# A nanobody against an Actinomycetes acyl carrier protein

The surface covered by this nanobody was a mostly helical face of an acyl carrier protein from Actinomycetes, where hydrophobic side chains lay among polar and charged ones. Any effect on binding described here was computed rather than measured, as was every structure.

Target sequence: MTSPHTVEHTVLTVLSQILATTADDLRANPVLANYEWDSYSSLEALAQLESDLGIRFDLRAFNAASTVDDVIALAA

Starting nanobody: EVQLVESGGGLVQAGGSLGLSCSASGLTSPIAIYGWYRQAPGKQREFVARIFGSGRTEYADTVKGRFTISRDNAKNTVYLQMNSLKPEDTAVYYCSSLTENFEEYWGQGTLVTVSS

In silico complex, binder last:
Amino acid sequence: MTSPHTVEHTVLTVLSQILATTADDLRANPVLANYEWDSYSSLEALAQLESDLGIRFDLRAFNAASTVDDVIALAA
Amino acid sequence: EVQLVESGGGLVQAGGSLGLSCSASGLTSPIAIYGWYRQAPGKQREFVARIFGSGRTEYADTVKGRFTISRDNAKNTVYLQMNSLKPEDTAVYYCSSLTENFEEYWGQGTLVTVSS
């Protein structure tokens, strides 16, 4: 249903908006702790990604995500 | 034990208004996101509205301009004001909460019936 390219694109789009950065910056600097990644921003990202991708995340796994790649893998 | 209890459901004429509320009890951490979802007979549960701790709100396209979500943090309560109701708004409405510790809770649902 959702392709890996579409998942990556959606994750980068949502994260760049919430963290006030660009997709290119996130690709180059994928460690989420380097941004304002706190419980509020991460929960906002979770809610938006669930809506955009039509999925439900494992909440503990999402809370444990440390990189952009972790979030992409959880969404796949 | 955390419990979410919806109230305010009932029968209303098309074009009418109805207010729902949902109270949370037994919380061990603050609620970051409240949401409202609905499920009509024979359909999948769908998103209606959510409100973040910041006060930011999001709505499904089908309800924008007609529904308003709000929260009272002192009462651990979320509200859904539904105006200009249509028969297609008939559904069981569920409140949800997502705590700051990534704990998710759901209410049992309250039935809203909109007659033409």
């Amino acid at each position: 249903m959702t392709s890996p390219h579409t998942v990556e694109h959606t994750v980068l789009t949502v994260l760049s908006q919430i963290l006030a950065t660009t997709a290119d910056d996130l690709r180059a600097n994928p460690v989420l702790a380097n941004y304002e990644w706190d419980s509020y921003s991460s929960l906002e990202a979770l809610a938006q990604l669930e809506s955009d991708l039509g999925i439900r995340f494992d909440l503990r796994a999402f809370n444990a995500a440390s990189t952009v790649d972790d979030v992409i893998a959880l969404a796949a | 034990e955390v419990q979410l209890v919806e109230s305010g459901g009932g029968l209303v004429q098309a074009g009418g208004s109805l207010g729902l509320s949902c109270s949370a009890s037994g919380l061990t951490s603050p609620i970051a996101i409240y949401g409202w979802y609905r499920q009509a007979p024979g359909k999948q549960r769908e998103f209606v509205a959510r409100i973040f701790g910041s006060g930011r709100t999001e709505y499904a396209d089908t309800v924008k301009g007609r529904f308003t979500i709000s929260r009272d943090n002192a009462k651990n309560t979320v509200y859904l004001q539904m105006n200009s109701l249509k028969p297609e708004d008939t559904a069981v409405y569920y409140c949800s909460s997502l705590t700051e510790n990534f704990e998710e809770y759901w209410g049992q649902g309250t039935l809203v019936t909109v007659s033409s």

Residues are numbered sequentially along each chain, without an antibody numbering scheme. In the starting model, the nanobody's CDR2 loop lay against target E44 and A47, CDR1 touched target L43, and CDR3 reached across target Y40, L43, L59 and N63. All mutations were in the nanobody, and each variant was compared with the parent sequence, the best design up to that point.

1. The first variant combined E to L at position 58 in CDR2 with L to I at position 98 in CDR3. E58 had only grazed target Q48, while L98 had rested on target L43 and L59. The pair was expected to help, and this became the parent sequence. L58 now packed against Q48, and I98 kept both leucine contacts. Nanobody R50 gained a salt bridge to target E50, though it also came near the like charge of target R56. The nanobody's own R56 gained a hydrogen bond to Q48, and its F102 lost contact with target S42 and L46. Removing an acid near an acidic helix may have helped, but neither mutation could be credited alone.

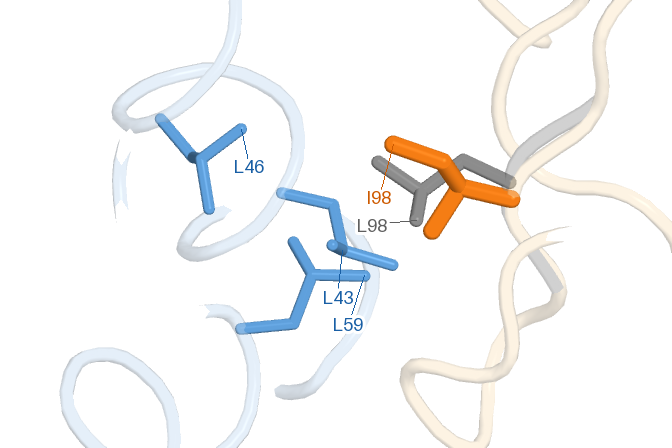
L to I at position 98 beside target L43, L46 and L59, with the old side chain gray, the new one orange and target residues blue. These views use one predicted model apiece and draw its polar contacts as dashes; the discussion ignores those that don't recur across predictions.

2. R to I at position 50 replaced a CDR2 arginine that lay against target A47, paired with target E50 and sat near target R56. The variant ranked lower. Isoleucine hardly reached A47 and could form no salt bridge, which suggested that the arginine's reach and charge pairing outweighed any repulsion from R56.

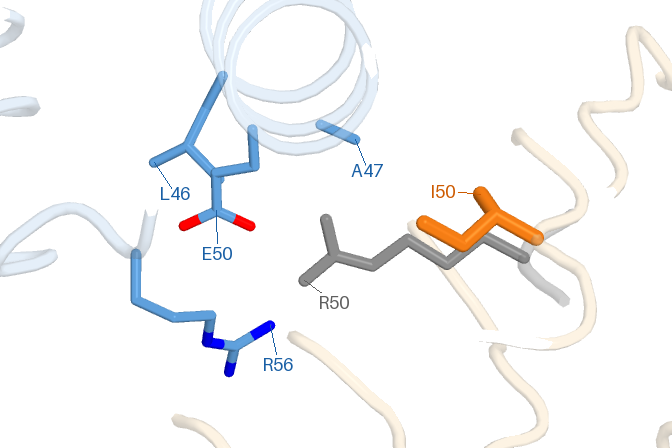
R to I at position 50, with target L46, A47, E50 and R56.

3. A to L at position 32 in CDR1 came together with F to R at position 52 in CDR2. A32 had brushed target L43, and F52 had covered target E44 and A47. This combination was expected to hurt badly, and the model could no longer place the nanobody reliably. Leucine may have crowded the interface, or arginine may have replaced the ring's nonpolar packing poorly; the two effects could not be separated.

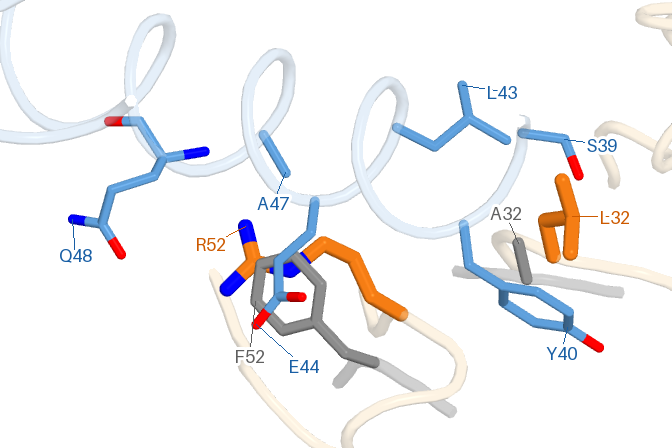
F to R at position 52 and A to L at position 32, with target S39, Y40, L43, E44, A47 and Q48.

4. Leucine's contact with target Q48 was at stake in L to R at position 58. The variant ranked far lower and gave no dependable binding arrangement. A long, charged side chain probably suited this spot less well than a compact hydrophobic one, despite the acidic residues nearby.

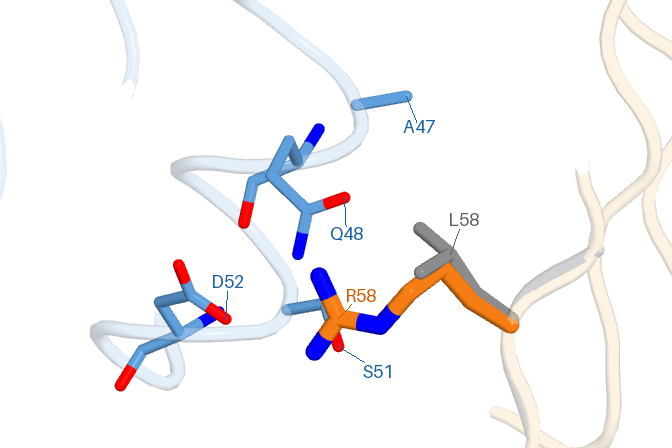
L to R at position 58, laid onto the earlier design's pose, with target A47, Q48, S51 and D52.

5. L to I at position 58 changed the branching of the side chain resting on target Q48. The ranking stayed about level, and leucine was retained. Isoleucine met both Q48 and target S51, so nonpolar character seemed to matter more here than exact shape.

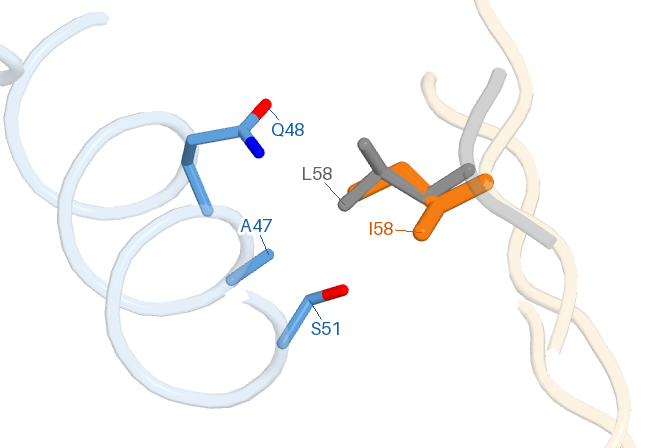
L to I at position 58, with target A47, Q48 and S51.

6. This variant joined S to N at position 54 in CDR2 with E to R at position 100 in CDR3. In the parent sequence, S54 hydrogen-bonded to target Y40, and E100 made only glancing contact with target S39 and L43. Together the mutations were expected to hurt severely. No reliable complex emerged, and this variant alone could not show which was responsible.

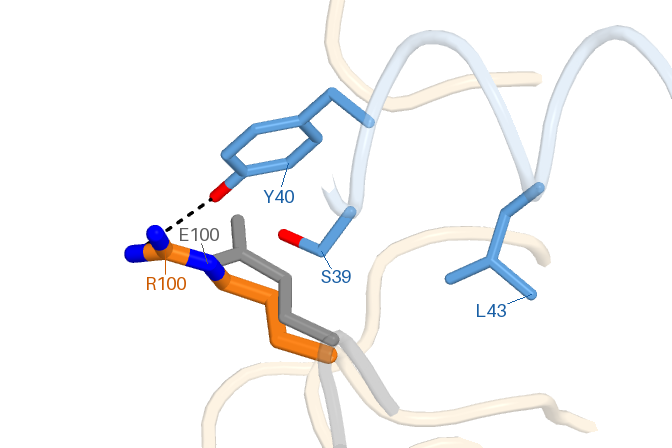
E to R at position 100, with target S39, Y40 and L43.

7. E to R at position 100 was then made by itself, again replacing the glutamate that skimmed target S39 and L43. It ranked far lower, with the nanobody's placement uncertain. Arginine was therefore enough to account for the previous result, leaving the asparagine's effect unknown. Its positive charge may have been hard to accommodate beside these uncharged residues.

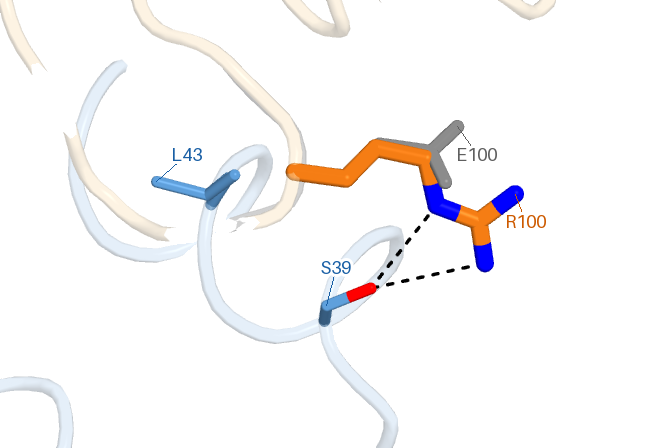
E to R at position 100 as a single mutation, with target S39 and L43.

8. I to V at position 98 shortened the side chain lying against target L43 and L59. The change was expected to hurt. Valine still touched both leucines, and nanobody R50 gained a hydrogen bond to the backbone of target A47, so the contacts did not explain the drop. The smaller side chain may have filled the space less completely.

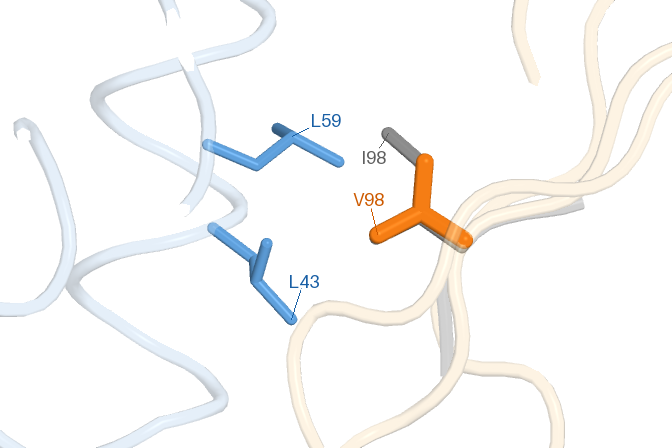
I to V at position 98, with target L43 and L59.

9. I to T at position 98 put a hydroxyl group where isoleucine met target L43 and L59. This variant fell far below the parent sequence, and its docking became unreliable. Threonine is close to valine in shape, so the steeper fall pointed to the cost of burying a polar group against leucines.

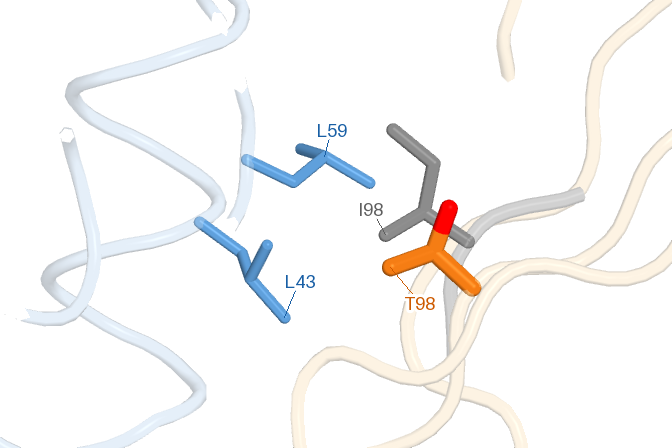
I to T at position 98, with target L43 and L59.

10. S to D at position 54 exchanged the serine that hydrogen-bonded to target Y40 for an acid. A large drop in ranking followed, and the model found no trustworthy fit. Aspartate may have disturbed that bond or been repelled by nearby target E44.

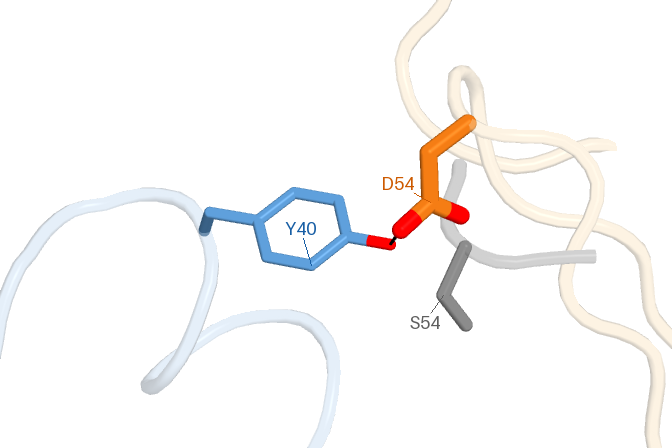
S to D at position 54, with target Y40.

11. I to T at position 31 altered a CDR1 residue with no consistent contact with the target. The variant ranked lower, and its position on the target was uncertain. Contacts offered no explanation, although the isoleucine may have supported the shape of its loop.

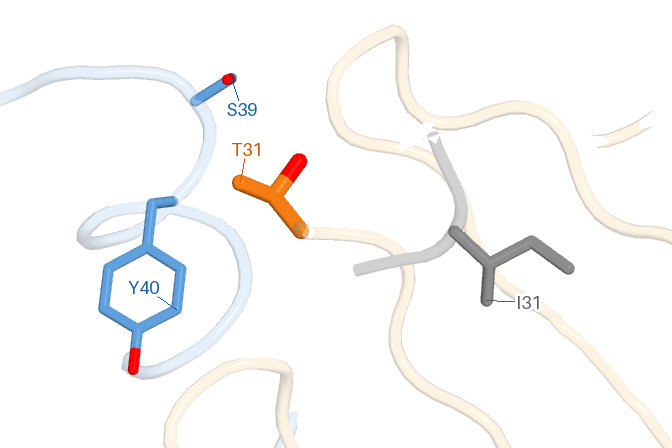
I to T at position 31, laid onto the earlier design's pose, with target S39 and Y40.

12. E to A at position 100 trimmed the glutamate at the edge of target S39 and L43 down to a methyl group. The mutation was expected to help and was carried into the parent sequence. A100 made a backbone hydrogen bond to S39 and settled against target Y40, as did nanobody A32. Shedding a charge that had no partner probably let the loops sit closer to the tyrosine.

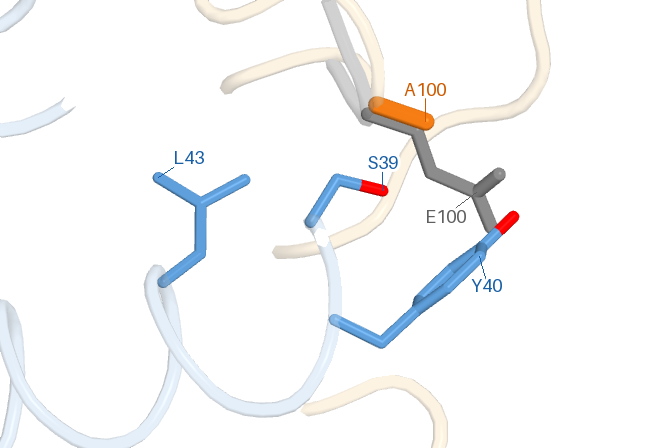
E to A at position 100, with target S39, Y40 and L43.

13. F to L at position 52 replaced the ring over target E44 and A47 with a smaller, aliphatic side chain. The variant ranked far higher and became the parent sequence. Leucine kept both contacts, nanobody S54 gained a hydrogen bond to E44, and nanobody L58 reached A47. Nanobody R56 lost its packing against E44 but retained their salt bridge. With less bulk at this position, CDR2 apparently fitted the helix more snugly.

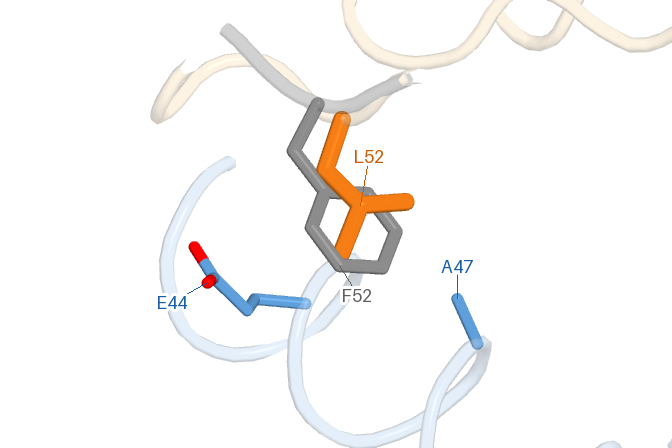
F to L at position 52, with target E44 and A47.

14. F to Y at position 102 added a hydroxyl to the CDR3 ring that lay against target S39, L43 and N63. Little change was expected, and phenylalanine stayed. Tyrosine preserved those contacts and added a hydrogen bond to target S42, whose benefit may have been offset by stripping water from the hydroxyl.

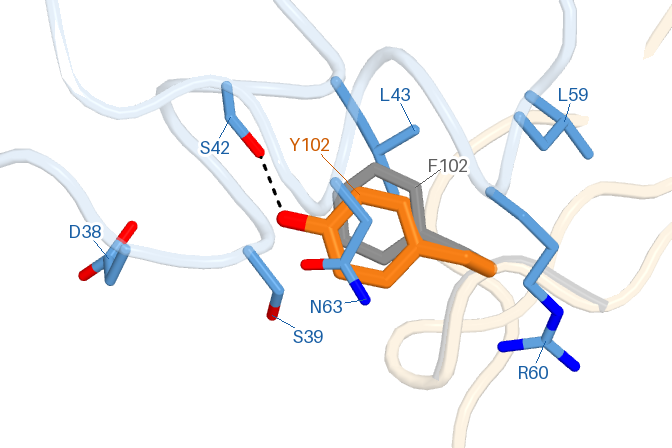
F to Y at position 102, with target D38, S39, S42, L43, L59, R60 and N63.

15. A to F at position 100 enlarged the residue resting on target Y40. It ranked about the same, so alanine was kept. The ring met target S39 and Y40, but nanobody A32 lost Y40 and nanobody I98 lost target L43, so gains and losses may have cancelled. Since a large ring was tolerated, charge seemed a likelier problem than size for glutamate and arginine here.

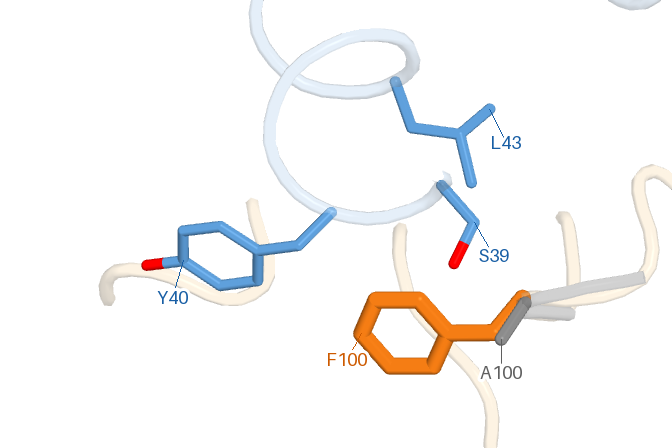
A to F at position 100, with target S39, Y40 and L43.

16. F to H at position 102 put a smaller, more polar ring in place of the one touching target S39, L43 and N63. This was expected to hurt greatly. Histidine packed against target L43, L59 and N63 and hydrogen-bonded to N63, but no longer met S39. The new bond probably could not make up for a less hydrophobic ring beside the leucines.

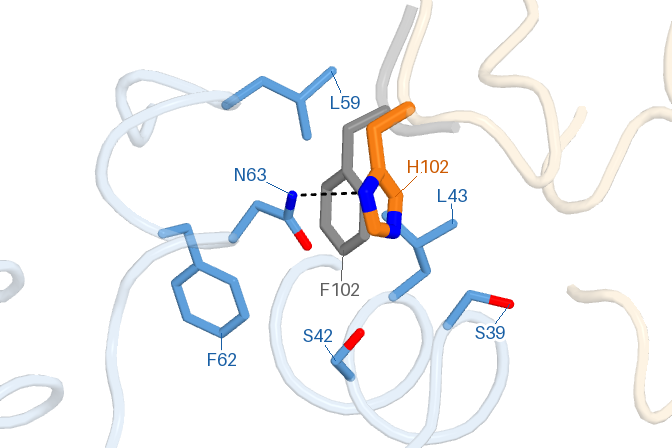
F to H at position 102, with target S39, S42, L43, L59, F62 and N63.

The best design was variant 13, which ranked far higher than the start and had a confidently predicted interface. It carried F to L at position 52, E to L at position 58, L to I at position 98 and E to A at position 100.

Final nanobody: EVQLVESGGGLVQAGGSLGLSCSASGLTSPIAIYGWYRQAPGKQREFVARILGSGRTLYADTVKGRFTISRDNAKNTVYLQMNSLKPEDTAVYYCSSITANFEEYWGQGTLVTVSS

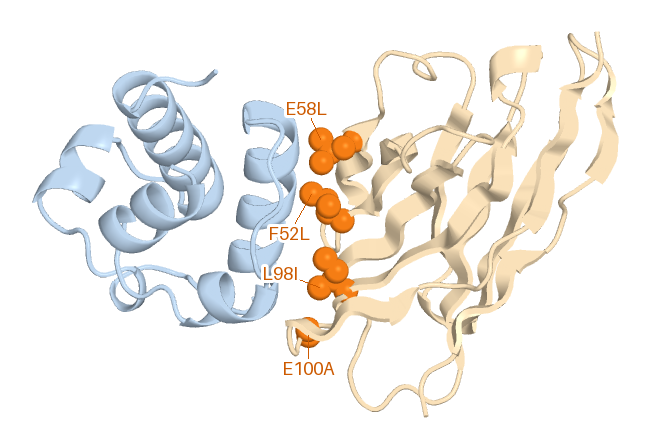
The whole final complex, with the target pale blue, the nanobody pale orange and the side chains that differ from the start as orange spheres.

The predictions favored hydrophobic cover for target L43 and L59, supplied by nanobody I33, I98 and F102. Position 98 did best with isoleucine, and position 102 with phenylalanine or tyrosine. Along target E44, A47 and Q48, they favored leucine over phenylalanine at nanobody position 52, and leucine or isoleucine at 58. Beside target Y40, position 100 suited an uncharged, nonpolar residue, with alanine sufficient.

Around this packing, the favored design kept polar partners: nanobody R50 for target E50, S54 for target E44, R56 for target E44 and Q48, and E104 for target R56. Of these, only positions 50 and 54 were varied. The predictions argued against removing the arginine at 50, putting arginine at 58 or 100, an acid at 54 or 100, valine or threonine at 98, histidine at 102 or, for less clear reasons, threonine at 31. An extra hydrogen bond was not in itself enough to improve predicted binding.